The binder, a nanobody, covered a patch of a bacterial GLPGLI family protein that ran from the basic N-terminal tail, across strands and loops bearing aromatic and charged side chains, to one helix.

Target sequence: MSRKKTFDDGSYVEWVDRETLKYTSGDFSVLVWVDFEPGLFSGGRIIKASSIKNWDAKPAGSPATIDEDIKQDIINKIQQYYKSFKKKYRVEKSSD

Starting nanobody: QVQLVESGGGLVQPGGSLRLSCAASRSLSEDTFIGWYRQAPGKERESVASHASDVEDTYADSVKGRFTISRDNAKNTVYLQMNSLKPEDTAVYYCTTFDPLGDTESWGQGTQVTVSS

Here is the predicted structure of the unmutated complex.
Amino acid sequence: MSRKKTFDDGSYVEWVDRETLKYTSGDFSVLVWVDFEPGLFSGGRIIKASSIKNWDAKPAGSPATIDEDIKQDIINKIQQYYKSFKKKYRVEKSSD
Amino acid sequence: QVQLVESGGGLVQPGGSLRLSCAASRSLSEDTFIGWYRQAPGKERESVASHASDVEDTYADSVKGRFTISRDNAKNTVYLQMNSLKPEDTAVYYCTTFDPLGDTESWGQGTQVTVSS
């Protein structure tokens, strides 16, 4: 399925709608908001890092909060994915 | 690149219904998301409805239960049935496609929907 990108460690991202990537690693997953740049025809994307805060799915008993190192790893993987298309993107760290 | 043409917009009273159409200039891959955004003057655009093969349709919370997206593959056309329209639904509605394989998007020119109280 071309909506999915698998990384070397077996984790993957997949598009679940036009603005949402789902990152999955084992039994953990989180929805990552990937917004369009302002303007209808800009073509660029904004990775909303603030959406990577708590796991949307996780094993019972596991902490809900995503550790900062894991969050940065997820962001790096999404950036790697976008660089392969040579598409414009940026990372937005704060909620705007 | 696919061309998208919206139609079916207009002026309607609150509580009324409209059906928007989006005709695509060619067949779209099964991986392509197609659906609707809207933008009211002075507001950010928002996703209204999204459809792709083998994926559950998604809707904005503000339109759930009132709007339904559907697709006619034989006509390369996507529809948005809008029921129980409210003044806050007033916006320009844009048909969009997103093909994740090439990370490409297409947008129509938009069709105005005005819900006049």

All structures and binding changes here were predicted by computation, not observed. Numbering runs sequentially along each chain rather than by an antibody scheme. Every swap was made in the binder, starting from the baseline, meaning the best design so far.

## Variant 1: Thr96→Glu + Leu101→Gln

In CDR3, the third binding loop, Thr96 hydrogen-bonded to target Arg18, and Leu101 rested against target Ser2. The variant was predicted to bind far more tightly than the starting design and became the baseline.

Glu96 formed a salt bridge with target Arg18 and met target Phe36, while Gln101 stayed against Ser2. Binder Ser50 gained a hydrogen bond to target Asp17, and binder Asp103 gained salt bridges to target Arg45 and Lys87. The charge pairing plausibly helped, though neither swap was tested alone.

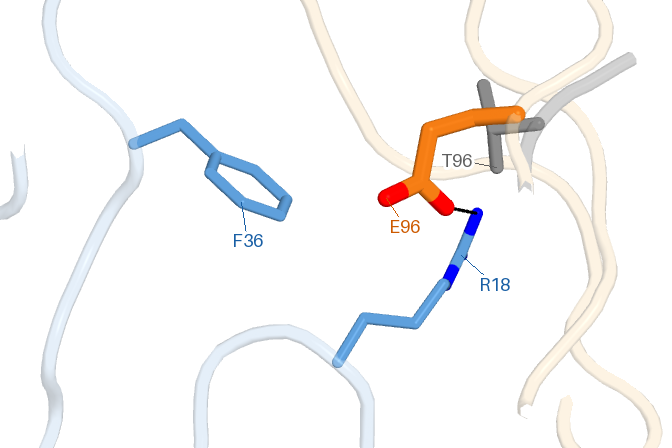
Thr96→Glu beside target Arg18 and Phe36, with the old side chain gray, the new one orange and target residues blue. Throughout, dashed lines are the polar contacts of just the one model drawn; the text goes by what most predictions agree on, which may be fewer bonds.

## Variant 2: Glu30→Gln + Phe33→Tyr

In CDR1, Glu30 made a backbone hydrogen bond to target Arg3, and Phe33 lay across target Trp15 through Arg18. With both swaps, the modelled binder held the target far less firmly. No reliable pose emerged; perhaps the snug phenylalanine site had no room for a hydroxyl.

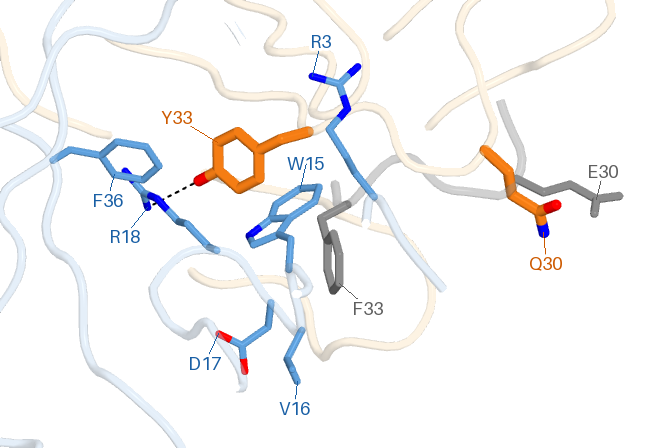
Glu30→Gln + Phe33→Tyr with target Arg3, Trp15 through Arg18, and Phe36.

## Variant 3: Thr32→Glu + Gly35→Val

Thr32 grazed target Arg3, and Gly35 grazed target Arg18. The pair seemed to diminish predicted affinity sharply. The binder could not be placed confidently, possibly because valine crowded a space that only glycine fitted.

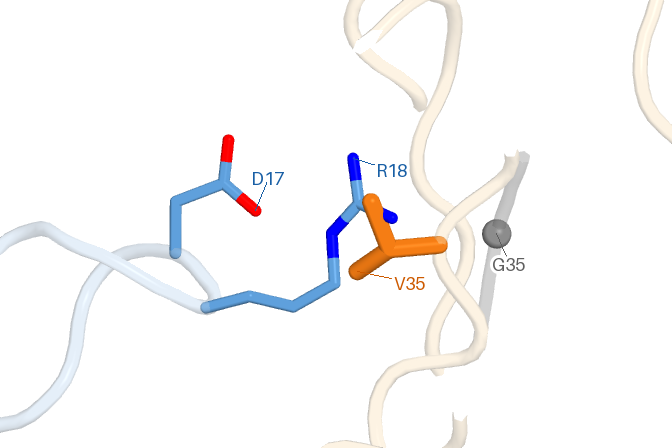
Gly35→Val, overlaid on the baseline pose, near target Asp17 and Arg18.

## Variant 4: Asp31→Glu + Gly102→Lys

Asp31 hydrogen-bonded to target Ser2 and held target Arg3 through packing, a salt bridge and a backbone hydrogen bond. Gly102 brushed target Phe85. With these swaps, binding was expected to be comparable, and the baseline stayed.

Glu31 kept the backbone bond and touched Ser2 but lost the salt bridge, and Lys102 added little contact. Binder Asp103 also lost its bridge to target Arg45, so neither bridge appeared indispensable.

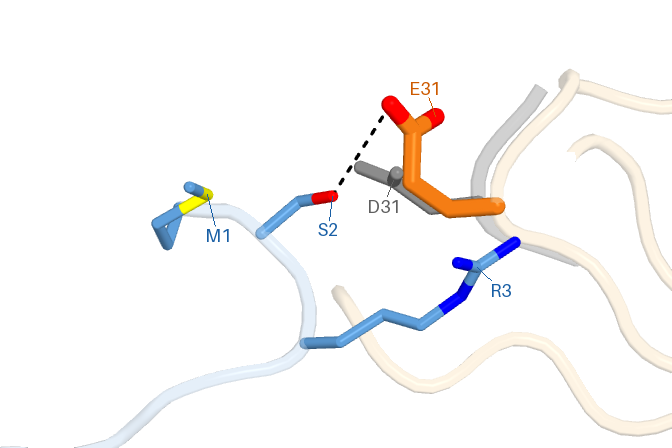
Asp31→Glu with target Met1, Ser2 and Arg3.

## Variant 5: Asp31→Ser + Ser50→Glu

Asp31 engaged target Ser2 and Arg3, while Ser50, in CDR2, hydrogen-bonded to target Asp17. This variant was predicted to bind far less tightly than the baseline. It had no dependable pose, and repulsion between Glu50 and target Asp17 was one possible cause.

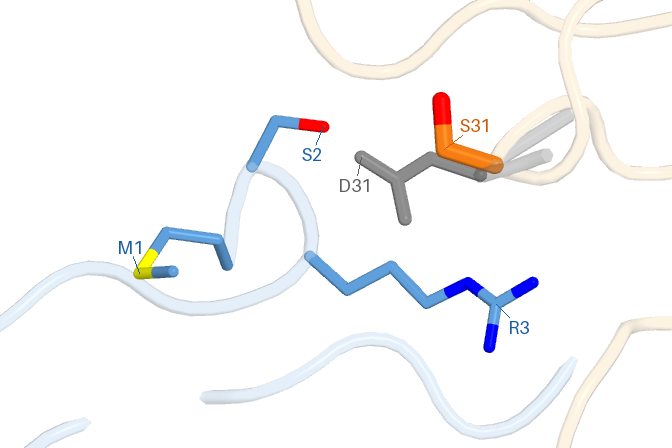
Asp31→Ser, overlaid on the baseline pose, with target Met1, Ser2 and Arg3.

## Variant 6: Gly35→Tyr + Pro100→Arg

Gly35 lay at the edge of target Arg18, and Pro100 nestled against target Arg3 and Trp15. With these swaps, the computed hold was much weaker, and the placement was uncertain. Bulk at position 35 or a positive charge facing Arg3 could have been responsible.

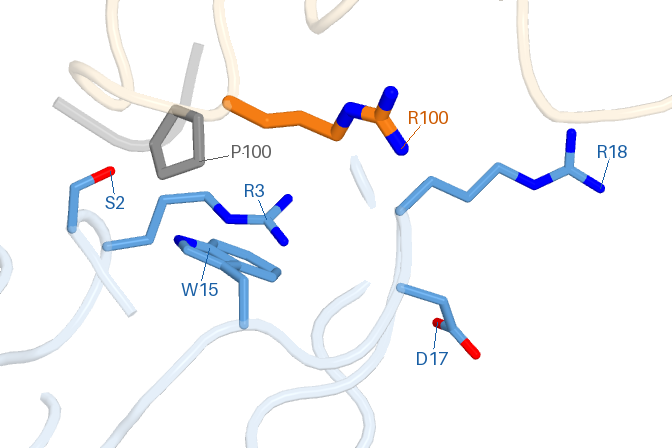
Pro100→Arg with target Ser2, Arg3, Trp15, Asp17 and Arg18.

## Variant 7: Asp103→Phe

Asp103 made salt bridges to target Arg45 and Lys87 and touched target Tyr82. The swap seemed to leave predicted affinity intact and was not kept.

Phe103 settled among target Trp15, Tyr82, Phe85 and Lys87, while binder Glu105 switched its salt bridge from target Lys87 to target Arg45. Aromatic packing apparently made up for the lost charge pairs.

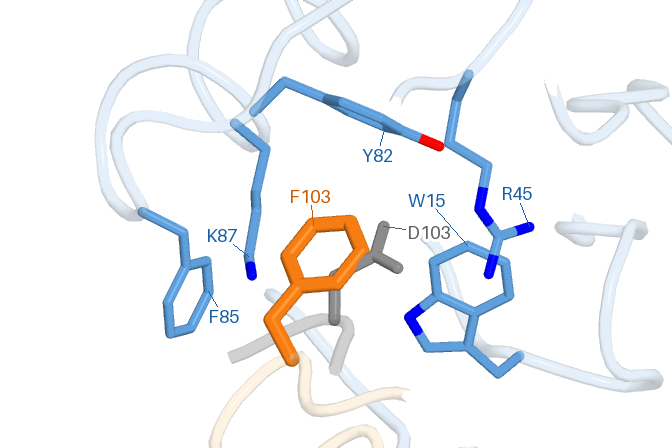
Asp103→Phe with target Trp15, Arg45, Tyr82, Phe85 and Lys87.

## Variant 8: Glu105→Leu

Glu105 leaned on target Phe36 and paired with target Lys87. With leucine there, binding was expected to be poorer.

Leu105 touched target Arg18 and Phe36, but the pose shifted and binder Tyr37 lost its hydrogen bond to target Glu19. The glutamate may have helped keep the binder aligned.

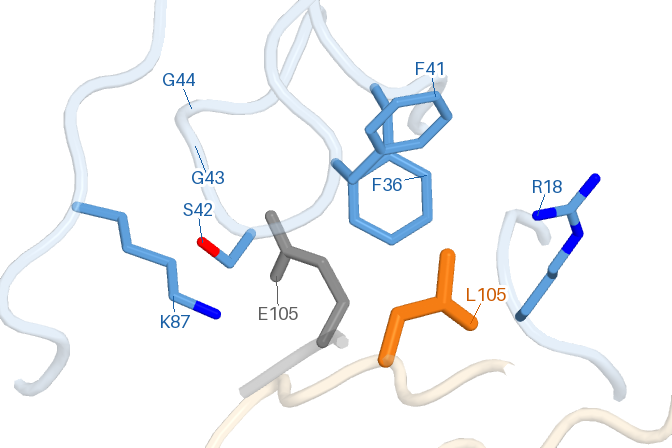
Glu105→Leu with target Arg18, Phe36, Phe41 and Lys87.

## Variant 9: Glu105→Asp

The same glutamate, spanning target Phe36 and Lys87, was shortened by one carbon. Taken alone, this swap was predicted to loosen binding greatly. No trustworthy pose remained, which suggested that reach mattered here and charge alone was insufficient.

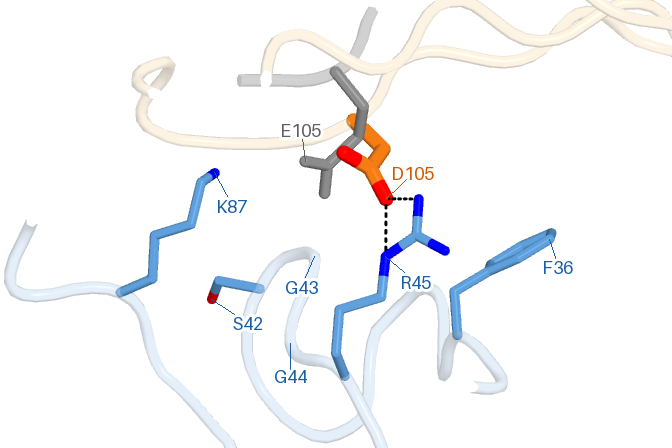
Glu105→Asp with target Phe36, Arg45 and Lys87.

## Variant 10: Glu96→Trp + Pro100→Tyr

Glu96 paired with target Arg18 and touched target Phe36, while Pro100 contacted target Arg3 and Trp15. With two large rings in their place, the modelled binder held on far less firmly. Its pose was unresolved, perhaps through crowding or loss of the salt bridge.

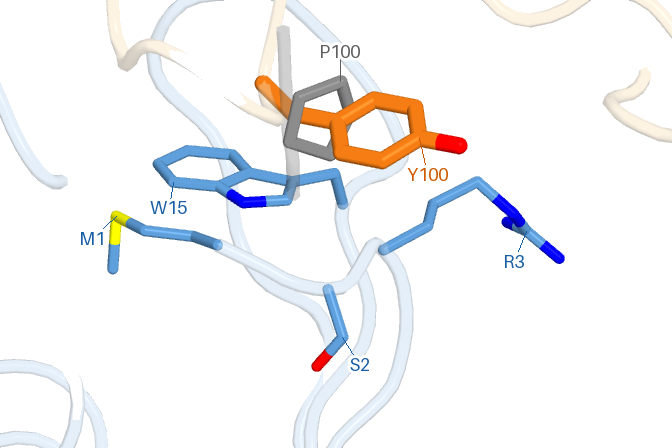
Pro100→Tyr with target Met1, Ser2, Arg3 and Trp15.

## Variant 11: Asp31→Leu

Asp31 supplied polar contacts to target Ser2 and Arg3. Leucine seemed to diminish predicted affinity severely, leaving no convincing pose. It resembles aspartate in shape but is nonpolar, so it probably suited the charged tail poorly.

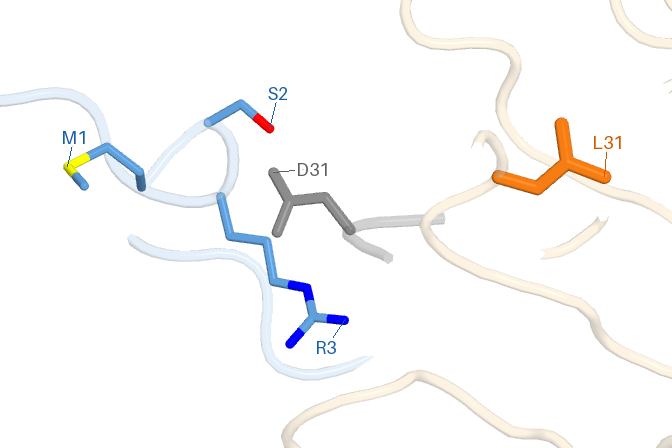
Asp31→Leu, overlaid on the baseline pose, with target Met1, Ser2 and Arg3.

## Variant 12: Val55→Leu + Gly102→Arg

Val55, in CDR2, skimmed target Arg3 and Val16, and Gly102 skimmed target Phe85. With both swapped, binding was expected to be poorer.

Leu55 lay against Arg3, while Arg102 still scarcely met Phe85. Despite some gains elsewhere, binder Asp31 lost its salt bridge, and binder Phe33 and Tyr37 lost packing against target Val16 and Arg18, respectively. Neither swap could be singled out.

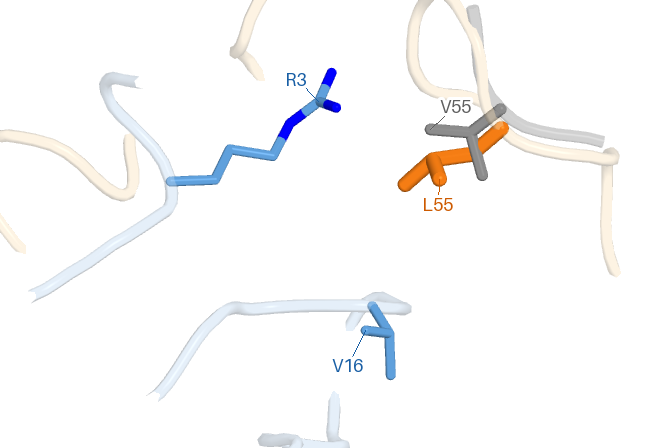
Val55→Leu with target Arg3 and Val16.

## Variant 13: Ser50→Gly

Ser50 hydrogen-bonded to target Asp17. The glycine variant was predicted to bind much less tightly than the baseline and could not be positioned reliably. Losing the hydroxyl, or making the backbone more flexible, may have explained this.

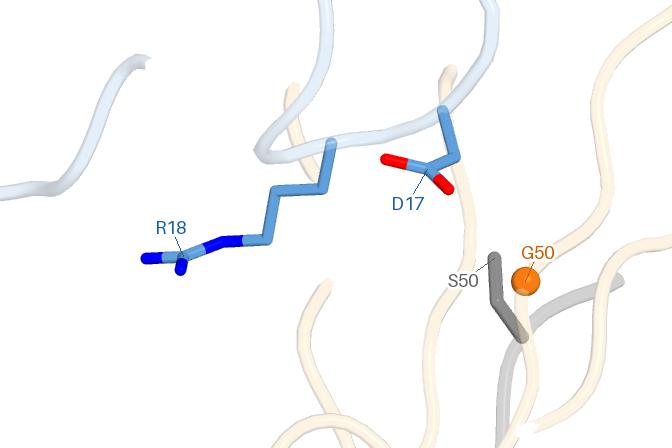
Ser50→Gly with target Asp17 and Arg18.

## Variant 14: Asp31→Val + Thr58→Lys

Asp31 held target Ser2 and Arg3, and Thr58, in CDR2, hydrogen-bonded to target Asp17. With these swaps, the computed grip was far weaker.

Val31 kept the packing and backbone bond to Arg3 but lost the side chain's polar contacts. Lys58 hardly reached target Val16 and Asp17, so an opposite charge apparently did not replace a well-placed hydroxyl. Either swap could have contributed.

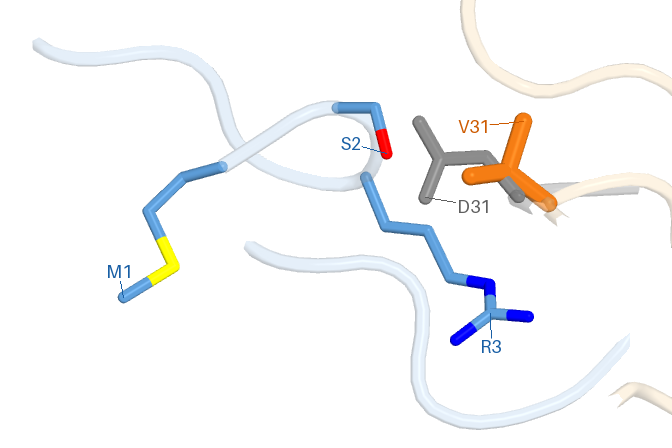
Asp31→Val with target Met1, Ser2 and Arg3.

## Variant 15: Ser53→Asp + Phe98→Leu

Ser53, in CDR2, made a backbone hydrogen bond to target Arg3, and Phe98, in CDR3, pressed against target Trp15 and Arg18. The pair seemed to reduce predicted affinity greatly. Without a credible pose, loss of the flat aromatic ring was only a candidate explanation.

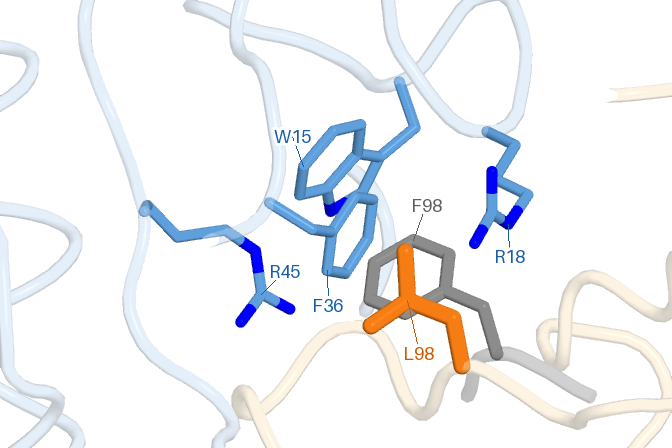
Phe98→Leu with target Trp15, Arg18, Phe36 and Arg45.

## Variant 16: Asp31→Ser

Asp31, the partner of target Ser2 and Arg3, now became serine with no accompanying swap. Binding was expected to be poorer.

Ser31 kept only the backbone bond, and binder Asp103 lost both salt bridges. A small neutral side chain apparently could not replace the acid. The drop was milder than in variant 5, implying that Ser50→Glu had added harm there.

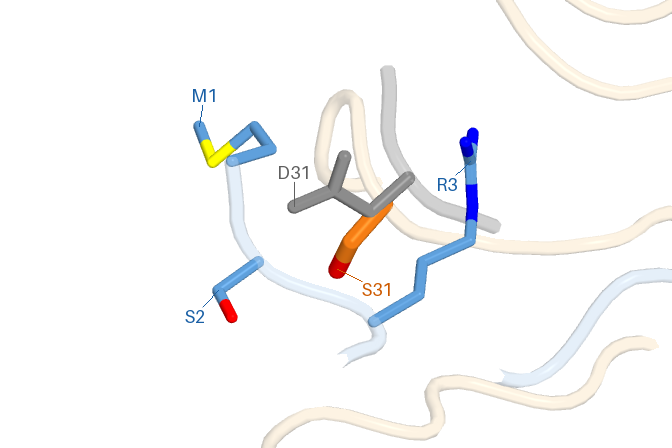
Asp31→Ser with target Met1, Ser2 and Arg3.

## Variant 17: Gly102→Ala

Gly102 made only glancing contact with target Phe85. Taken alone, the swap was predicted to tighten binding, and this variant became the baseline.

The contacts did not explain the gain: Ala102 still just brushed Phe85, and binder Asp103 lost its bridge to target Arg45. Alanine may have stiffened CDR3.

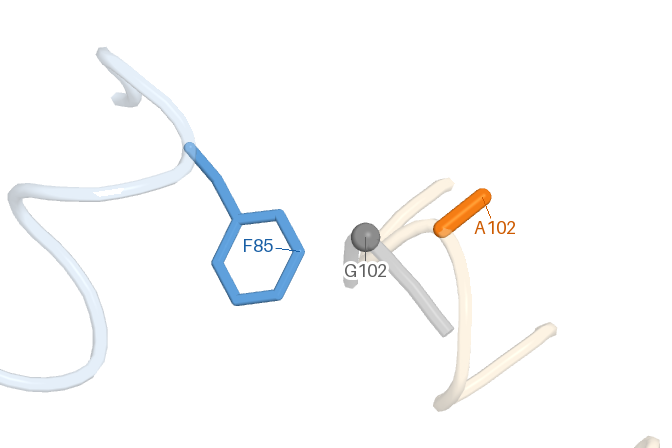
Gly102→Ala with target Phe85.

## Variant 18: Ser53→Glu + Thr104→Glu

Ser53 had a backbone hydrogen bond to target Arg3, and Thr104 lightly touched target Lys87. With two more acids, the modelled binder held the target less firmly.

Glu53 kept the backbone bond, and Glu104 found no lasting partner. Neither formed a salt bridge, so the added charge may have carried a cost with no return.

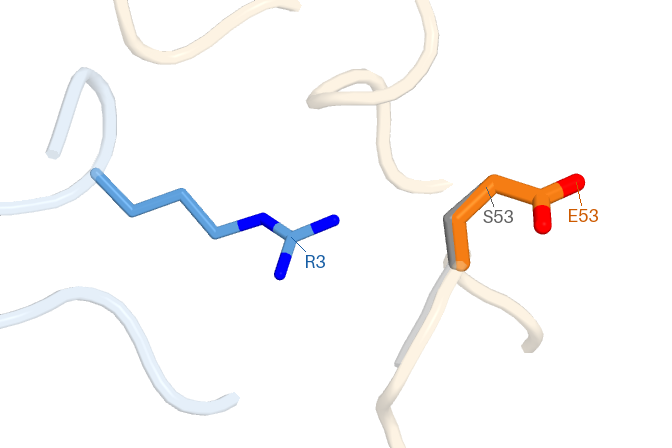
Ser53→Glu with target Arg3.

## Variant 19: Val55→Leu + Asp103→Phe

Val55 grazed target Arg3 and Val16. Asp103 touched target Tyr82 and Phe85, paired with target Lys87 and hydrogen-bonded to target Tyr89. Together the swaps seemed to enhance predicted affinity, and both were kept.

Leu55 rested on Arg3, and Phe103 sat among target Trp15, Tyr81, Tyr82, Phe85 and Lys87, retaining a backbone bond to Lys87. Fuller packing plausibly helped. However, Phe103 had been neutral alone and Leu55 unfavorable alongside Arg102, so the gain may have depended on their combination or on Ala102.

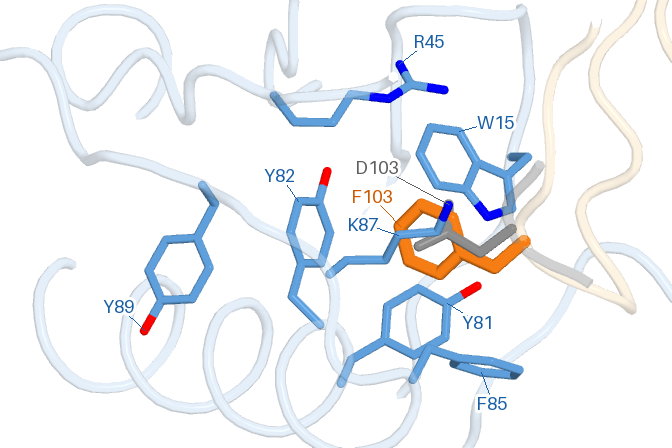
Asp103→Phe with target Trp15, Tyr81, Tyr82, Phe85, Lys87 and Tyr89.

## What this target wants

Variant 19 was the best design, carrying Val55→Leu + Thr96→Glu + Leu101→Gln + Gly102→Ala + Asp103→Phe. It was predicted to bind far better than the start, with moderate confidence in its modelled interface.

Final nanobody: QVQLVESGGGLVQPGGSLRLSCAASRSLSEDTFIGWYRQAPGKERESVASHASDLEDTYADSVKGRFTISRDNAKNTVYLQMNSLKPEDTAVYYCETFDPQAFTESWGQGTQVTVSS

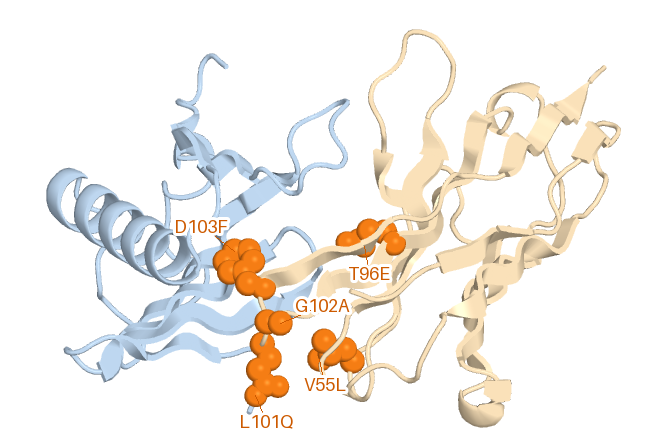
The final complex, with the target pale blue, the binder pale orange and side chains that differ from the start as orange spheres.

The predictions favored well-placed polar partners: binder Glu96 facing target Arg18, the hydroxyls of binder Ser50 and Thr58 facing target Asp17, and an acid at binder position 31 beside the target's tail. Around these, they favored keeping binder Phe33, Phe98 and Pro100 against target Trp15, and Glu105 against target Phe36. Framework residues Tyr37, Tyr94 and Trp107 of the binder also lined the interface but were never varied. Binder Phe103 suited the target's aromatic helix when accompanied by Leu55 and Ala102.

The predictions disfavored neutral or greasy side chains at binder position 31, removal of the Ser50 hydroxyl, and a shorter or nonpolar residue at 105. Bulk at 35, 96 or 100 and extra acids at 53 or 104 also fared poorly, although that evidence came only from paired swaps.